Researcher: The binder covers a loop-rich surface, edged by helices and strands, on a bacterial metal-binding protein.

The target sequence is: MGDDVQKITPYLTLALEKGADNAKIIDVASIITAPWVRLKCQFGCYGYGRSLCCPPHTPTPEQTRQVLDSYTHALLLHLHWRKGYTVLQKFNEMVVALETTIFLDGYYKAWAMGSGPCRICKTCNTTGTCLHADRARPAMEACGIDVFATARGNDFPLRVVRTHKEERNIFGIVLVE

The starting minibinder is: NKEAIRFMIKLFQEGNSPDMADIIEYVKEKFPDISEEEADEIFWQVRDFLASAANSGSPLLKRNMTLEEMVDYVDDQLD

The predicted pose of the binder on its target:
């Protein structure tokens, strides 16, 4: 474990204290992007075209890969979730707060991506600029990340979800350096 | 209140105006006993349910749900 990883390790403890069920430092090279991810947003998500945090307003998978190529380490954050949008809202807020902490500690490129739709505005200002750009962040999937494959490749314990009543695996990430 | 949830889901599925404040007002007009807080919670839960990202598994799970199954799911989420 290199000196850079050791400096990032305290943020894992912070994430767990703030409500993540699991957290790992991952190599950004292990993050998988794929063009099919955007298709499932376009043809399966109410938010497509209705939010600045959803496609087509978010980076394409190729653009996301170019962004990822400027980093080496990230914090992948995991939540077991069964119900309650407010739980998901608080998880995303924690991921963004962690970005802020990391940035203020000197990691000037720190960047968060959350899970699910933006939960800030009831109606998104899609014809203008984001009114909450300081804390609105797109989901990993909205940026073309294959979250399931990325999490599996990093040894997160995943269960196949087969019914809407089952507990789900929710992920957020902070690109650190 | 399952009736308010059902009404809200139908309003979202009709693909009407993006002005979401109107949706909440329609629900409050239809169900005058509903509190502002309750209507707001239903709004966010319905929108979150319908706006799931592809890799969360939600699009596949919603594909075969009946309206009543969606209503029951959202109602359980509010508890």

Modeller: The structures and effects on binding discussed here may be plausible, but all are computed, not measured. Each variant is compared with the current lead, initially the starting design.

Researcher: Take the binder's loop changes P to A at position 59 and L to V at position 61. P59 rests on target G44, and L61 on R162 and T163.

Modeller: Predicted binding is about the same, so the lead stays. A59 has no steady contact, while V61 lies along target V161 through H164. The loss and gain may offset each other.

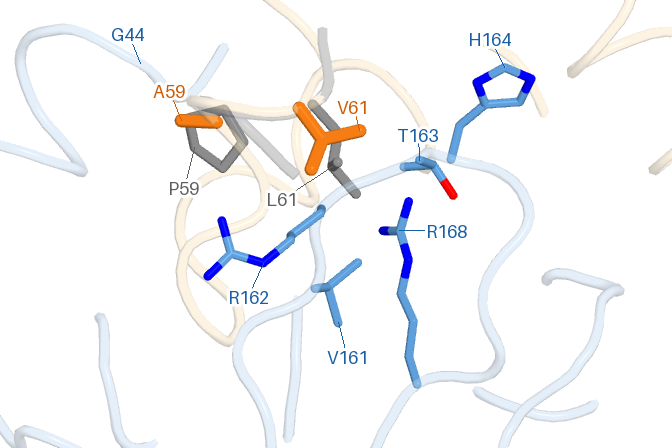
P to A at position 59 and L to V at position 61 near target G44 and V161 through H164, with old side chains gray, new ones orange and target residues blue. Throughout, dashed lines are the polar contacts of just the one model drawn; the text counts only contacts that most of the models share.

Researcher: What about M to Y at position 65? This loop methionine leans against target H164.

Modeller: The calculation disfavors it and cannot place the binder reliably. A rigid ring may fit less easily beside H164 than flexible methionine does.

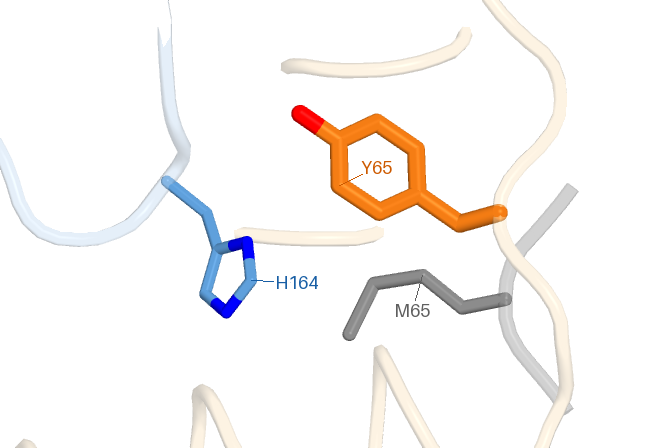
M to Y at position 65, beside target H164.

Researcher: And F to W at position 43 with A to K at position 51? F43, in helix 3, meets target K122, and loop residue A51 meets P117.

Modeller: This variant is far less likely to bind, by the model, and has no dependable pose. Both changes add bulk at existing contacts, so either could cause crowding.

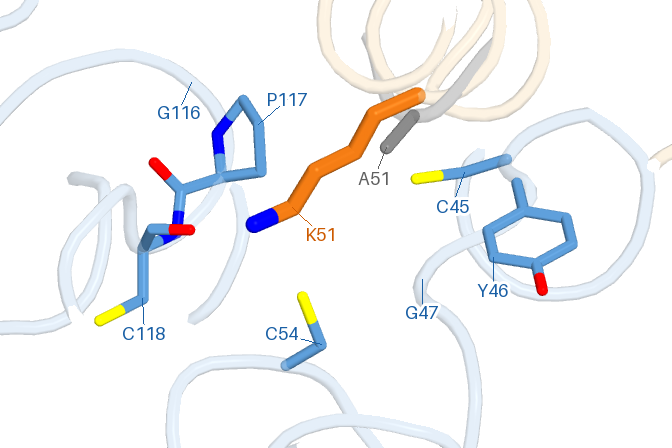
A to K at position 51, laid onto the earlier pose near target Y46, P117 and C118.

Researcher: Consider P to V at position 18, N to Q at position 55 and D to N at position 76. In the loops, P18 has no steady contact and N55 touches target E141. D76, in helix 4, forms a salt bridge with target R82.

Modeller: Predicted binding falls sharply, and the placement is uncertain. Losing the charge pair, lengthening the amide or loosening the proline loop could each contribute.

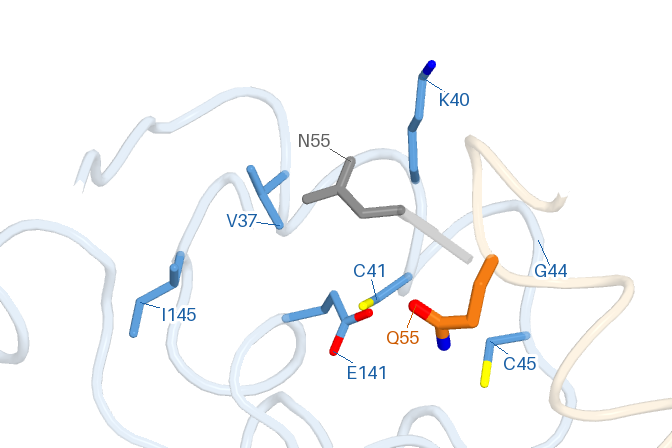
N to Q at position 55, laid onto the earlier pose near target V37, K40 and E141.

Researcher: How about F to K at position 12 and D to L at position 48? F12, in helix 1, contacts target Y46. D48, in helix 3, touches Y85 and pairs with R119.

Modeller: The calculation strongly disfavors them and finds no trustworthy pose. An aromatic contact and a salt bridge are given up together, so their costs cannot be separated.

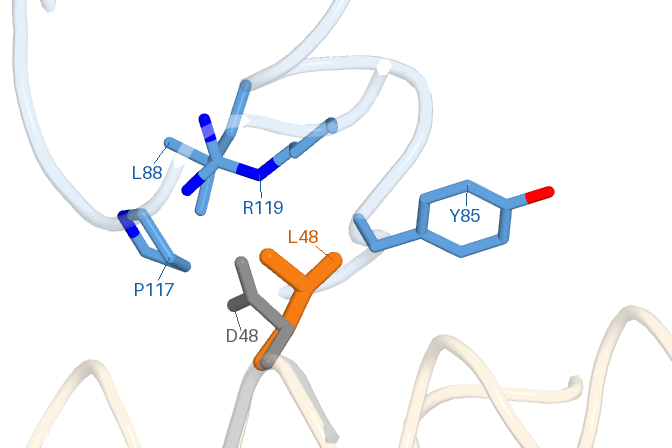
D to L at position 48, laid onto the earlier pose near target Y85 and R119.

Researcher: What of A to S at position 51 and D to Q at position 79? A51 sits against target P117, and the terminal D79 only grazes K83.

Modeller: The pair is predicted to boost binding and becomes the current lead. S51 still meets P117, Q79 still grazes K83, and binder L50 loses its packing against target Y46. Serine seems small enough to fit, but these contacts do not explain the gain.

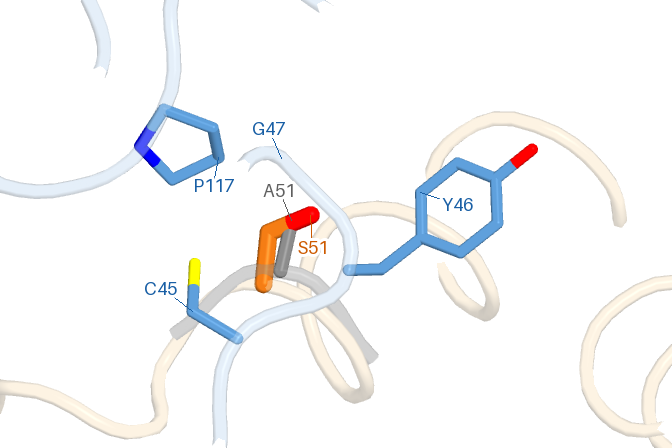
A to S at position 51, near target Y46 and P117.

Researcher: Take S to E at position 56 alone. This loop serine brushes target F148 and V161.

Modeller: The modelled interface deteriorates badly, with no reliable placement. A longer, charged side chain probably sits poorly beside those hydrophobic residues.

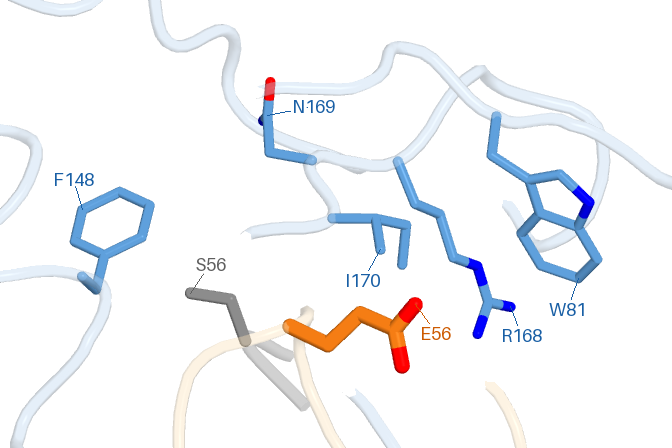
S to E at position 56, near target F148, R168 and N169.

Researcher: What about I to V at position 24, K to I at position 62 and D to N at position 75? I24, in helix 2, touches target K122, and loop residue K62 hydrogen-bonds to the G44 backbone. D75, in helix 4, has no steady partner.

Modeller: They are predicted to diminish binding. None of the new residues holds a contact, and the pose shifts. Binder E36 gains a salt bridge with target K122, but F43 loses its contact there. Shortening residue 24 or removing the hydrogen-bonding amine at 62 may loosen the fit.

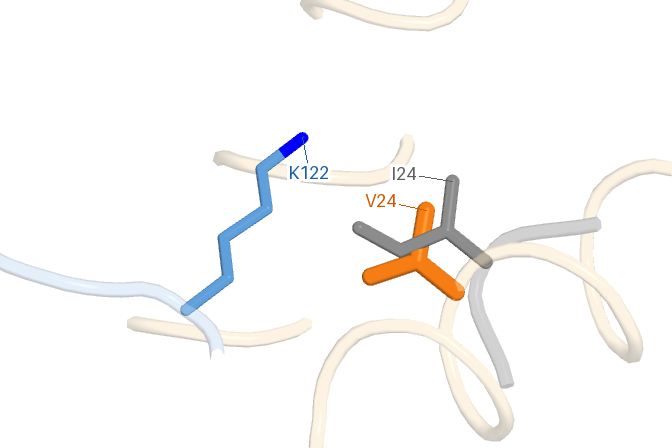
I to V at position 24, beside target K122.

Researcher: And F to I at both positions 12 and 43? Those rings lie against target Y46 and K122, respectively.

Modeller: Binding becomes much less likely, by the model, and the pose is unresolved. Isoleucine is still hydrophobic, so ring shape probably matters at one or both sites, perhaps for the binder's own fold too.

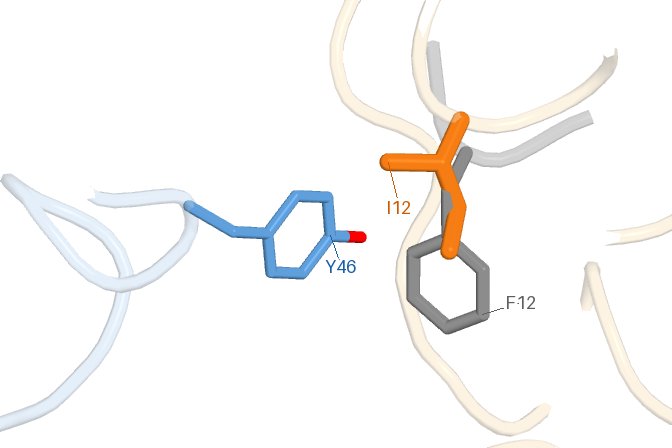
F to I at position 12, beside target Y46.

Researcher: Consider D to W at position 40 and Q to D at position 77. D40, in helix 3, pairs with target K122. Q77, in helix 4, touches W81 and K83 and hydrogen-bonds to the R82 and G84 backbone.

Modeller: This variant is heavily disfavored by the calculation, with no convincing pose. Tryptophan cannot keep the salt bridge, and aspartate is shorter than glutamine and lacks its hydrogen-bond donor. Either loss could matter.

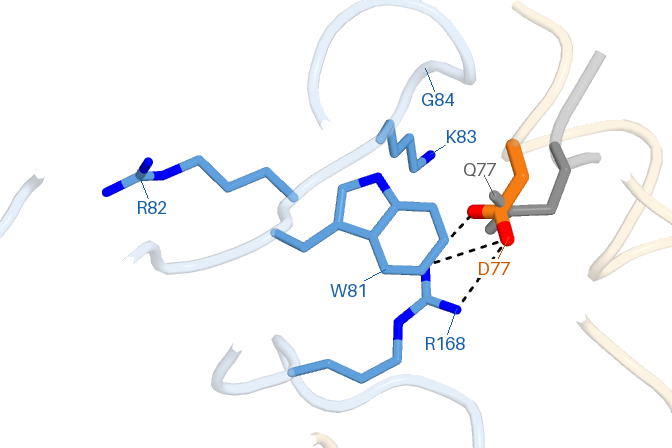
Q to D at position 77, near target W81 through G84.

Researcher: How about R to F at position 47 and N to R at position 55? R47, in helix 3, touches target Y46 and hydrogen-bonds to the backbone of C118, C121 and K122. N55 now only skims S115, E141 and I170.

Modeller: Predicted binding drops steeply, and no pose is dependable. A phenylalanine side chain cannot make those hydrogen bonds, a plausible cause, though the larger residue at 55 may also interfere.

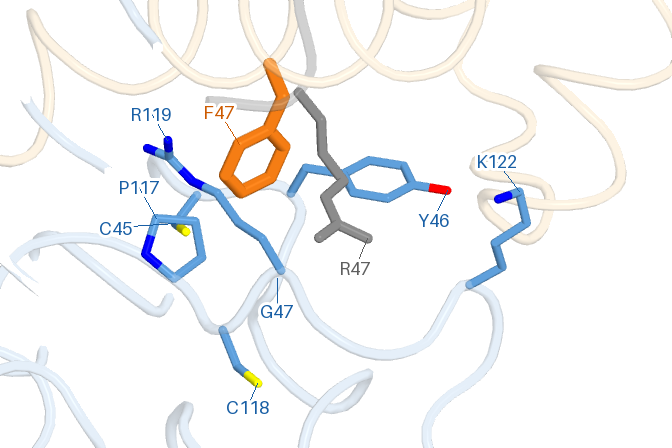
R to F at position 47, near target Y46, C118 and K122.

Researcher: What of Q to W at position 77 and Q to L at position 79? Q77 holds the target's W81 to G84 stretch, and Q79 grazes K83.

Modeller: The modelled interface deteriorates. W77 touches target R82 and H164 through E166, hydrogen-bonding to the H164 backbone, while L79 has no steady contact. Binder Q45 and D48 lose contacts with target Y85, which may outweigh what the large ring adds.

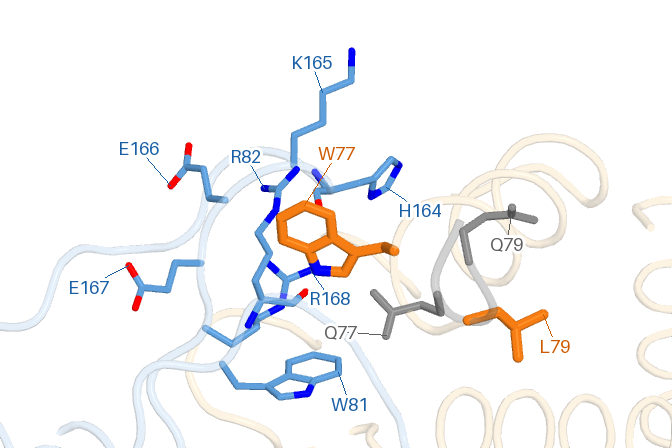
Q to W at position 77 and Q to L at position 79, near target W81, R82 and H164 through E166.

Researcher: Take A to D at position 21, in helix 2, and E to D at position 41, in helix 3. They lightly touch target T123 and Y85, respectively.

Modeller: The calculation favors this pair, and it becomes the current lead. D41 hydrogen-bonds to Y85, D21 brushes K122 and T123, and binder S56 gains a hydrogen bond to target E141. The shorter acid may meet the tyrosine better, though neither change is isolated.

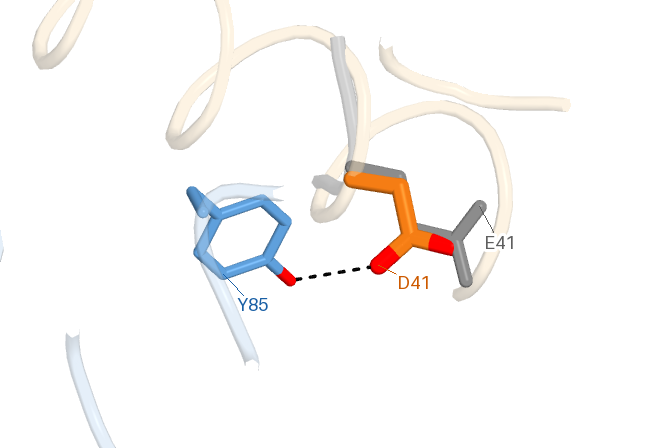
E to D at position 41, beside target Y85.

Researcher: And A to T at position 53? This loop alanine has no steady target contact.

Modeller: It is more likely to bind, by the model, and is carried forward. T53 touches target C45. Binder S58 gains a hydrogen bond to the target's N169 backbone, while P59 meets F148 and bonds backbone to backbone with V161. Binder S56 and Y73 lose hydrogen bonds, but the branched threonine may seat the loop better overall.

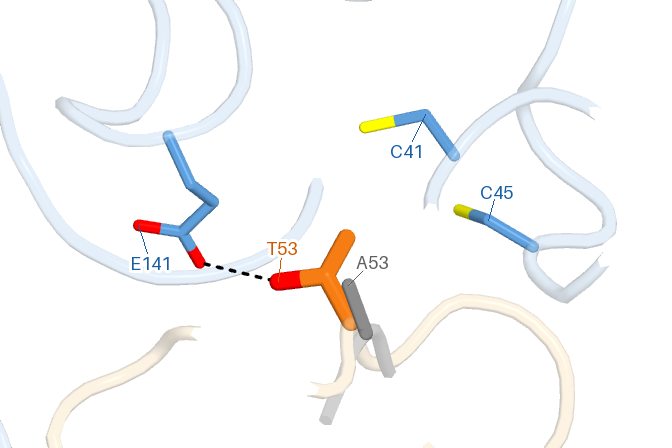
A to T at position 53, near target C41, C45 and E141.

Researcher: What about D to E at position 21 and L to M at position 60? D21 grazes target K122, and loop residue L60 lies against V161, T163 and H164.

Modeller: Predicted binding is essentially unchanged, so the lead stays. E21 forms a salt bridge with K122 and M60 adds R162, but binder M20 loses its packing against target T123. An added salt bridge need not bring a net gain.

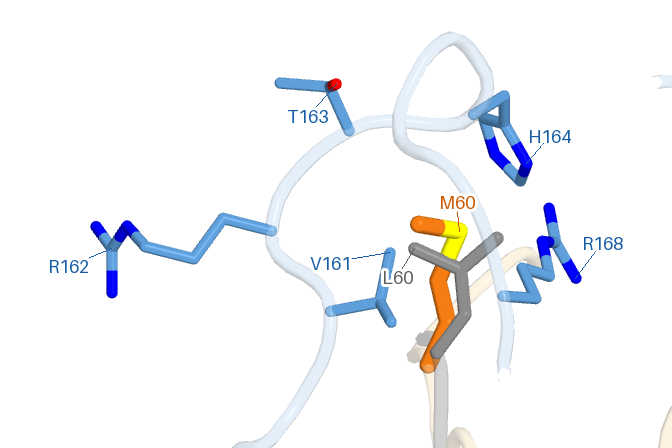
L to M at position 60, along target V161 through H164.

Researcher: How about F to K at position 43 alone? The ring rests against target K122.

Modeller: It is predicted to diminish binding greatly, leaving no reliable pose. It puts a positive charge beside another and removes a flat surface for the target lysine's hydrocarbon chain. Since the tryptophan and isoleucine variants also fare poorly, albeit with other changes, phenylalanine's particular shape may matter.

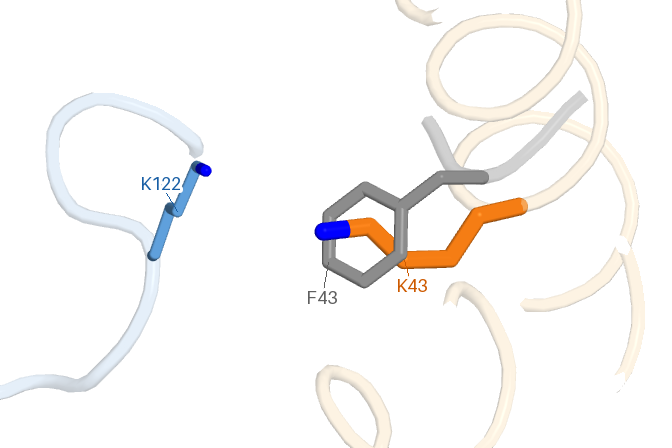
F to K at position 43, beside target K122.

Researcher: Consider M to G at position 20, Q to E at position 45 and F to Y at position 49. M20, in helix 2, touches target Y46, K122 and T123, and its backbone hydrogen-bonds to T123. In helix 3, Q45 touches Y85 and bonds to its backbone, while F49 has no steady partner.

Modeller: The modelled interface improves, making this the current lead. G20 keeps the backbone bond, E45 keeps its contacts and adds target G84, and Y49 reaches H164. Binder D19 now touches T123 and D21 hydrogen-bonds to it, although D48 and Q77 lose some contacts. Glycine may let this segment approach more closely, but any of the changes could contribute.

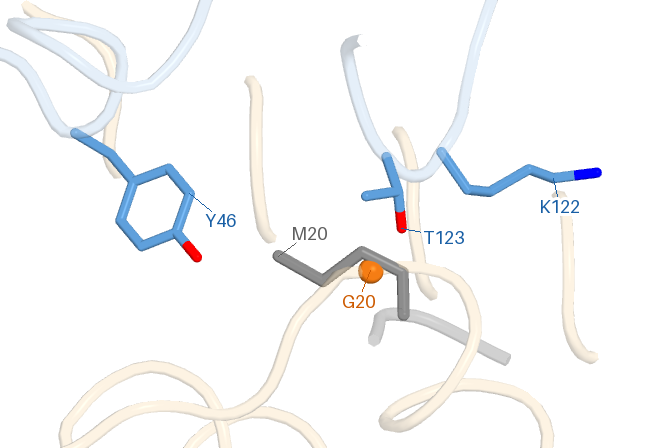
M to G at position 20, near target Y46, K122 and T123.

Researcher: And N to Q at position 55 with S to E at position 56? N55 now hydrogen-bonds to the target's V37 backbone and touches V37, K40 and E141. S56 skims E141, V147 and F148.

Modeller: The calculation disfavors them. Q55 only brushes F148 and N169, E56 only F148, and binder S58 loses its contacts with target R168 and N169. Longer side chains seem to unseat this loop, consistent with the earlier variants at both positions.

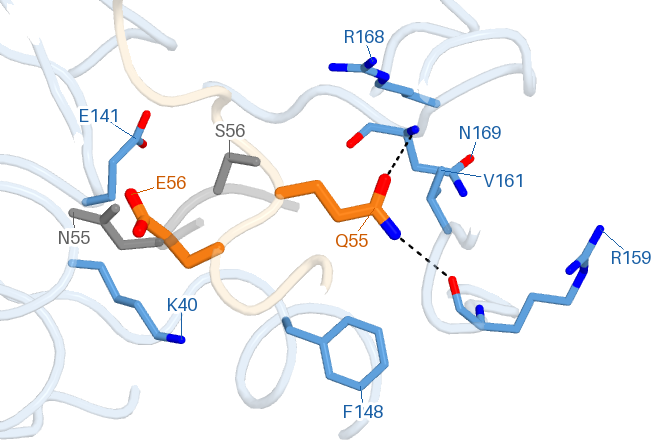
N to Q at position 55 and S to E at position 56, with the old binder laid onto the new pose near target K40, E141 and F148.

Researcher: Which design comes out best overall?

Modeller: The one carrying G20, D21, D41, E45, Y49, S51, T53 and Q79. It is far more likely to bind than the start, by the model, and its predicted interface is confident.

Its sequence is: NKEAIRFMIKLFQEGNSPDGDDIIEYVKEKFPDISEEEADDIFWEVRDYLSSTANSGSPLLKRNMTLEEMVDYVDDQLQ

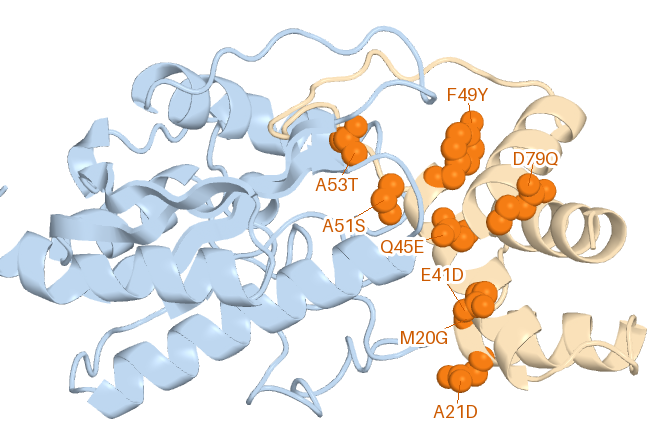
The whole final complex, with the target pale blue, the binder pale orange and side chains that differ from the start as orange spheres.

Researcher: What does this target want from a binder?

Modeller: The predictions favor surrounding target K122 with the binder's hydrophobic I24, F43 and W44 and acidic D40, with the phenylalanine best supported. Target Y46 takes binder F12 and L50, and the target's C118 backbone accepts a hydrogen bond from R47. Binder acids D41 and E45 meet target Y85, D48 pairs with R119, and the binder backbone at 20 and 21 holds T123.

In the binder's long loop, the predictions favor compact polar residues: S51, T53, N55 and S56. Binder P59, L60, M65 and Y49 then cover the target's V161 to H164 stretch, and glutamine remains the preferred choice at 77.

They argue against lysine at 43, tyrosine at 65 and glutamate at 56. With less certainty, because those changes come in combinations, they also disfavor long side chains at 51 and 55 and giving up F12, D40, R47 or D48.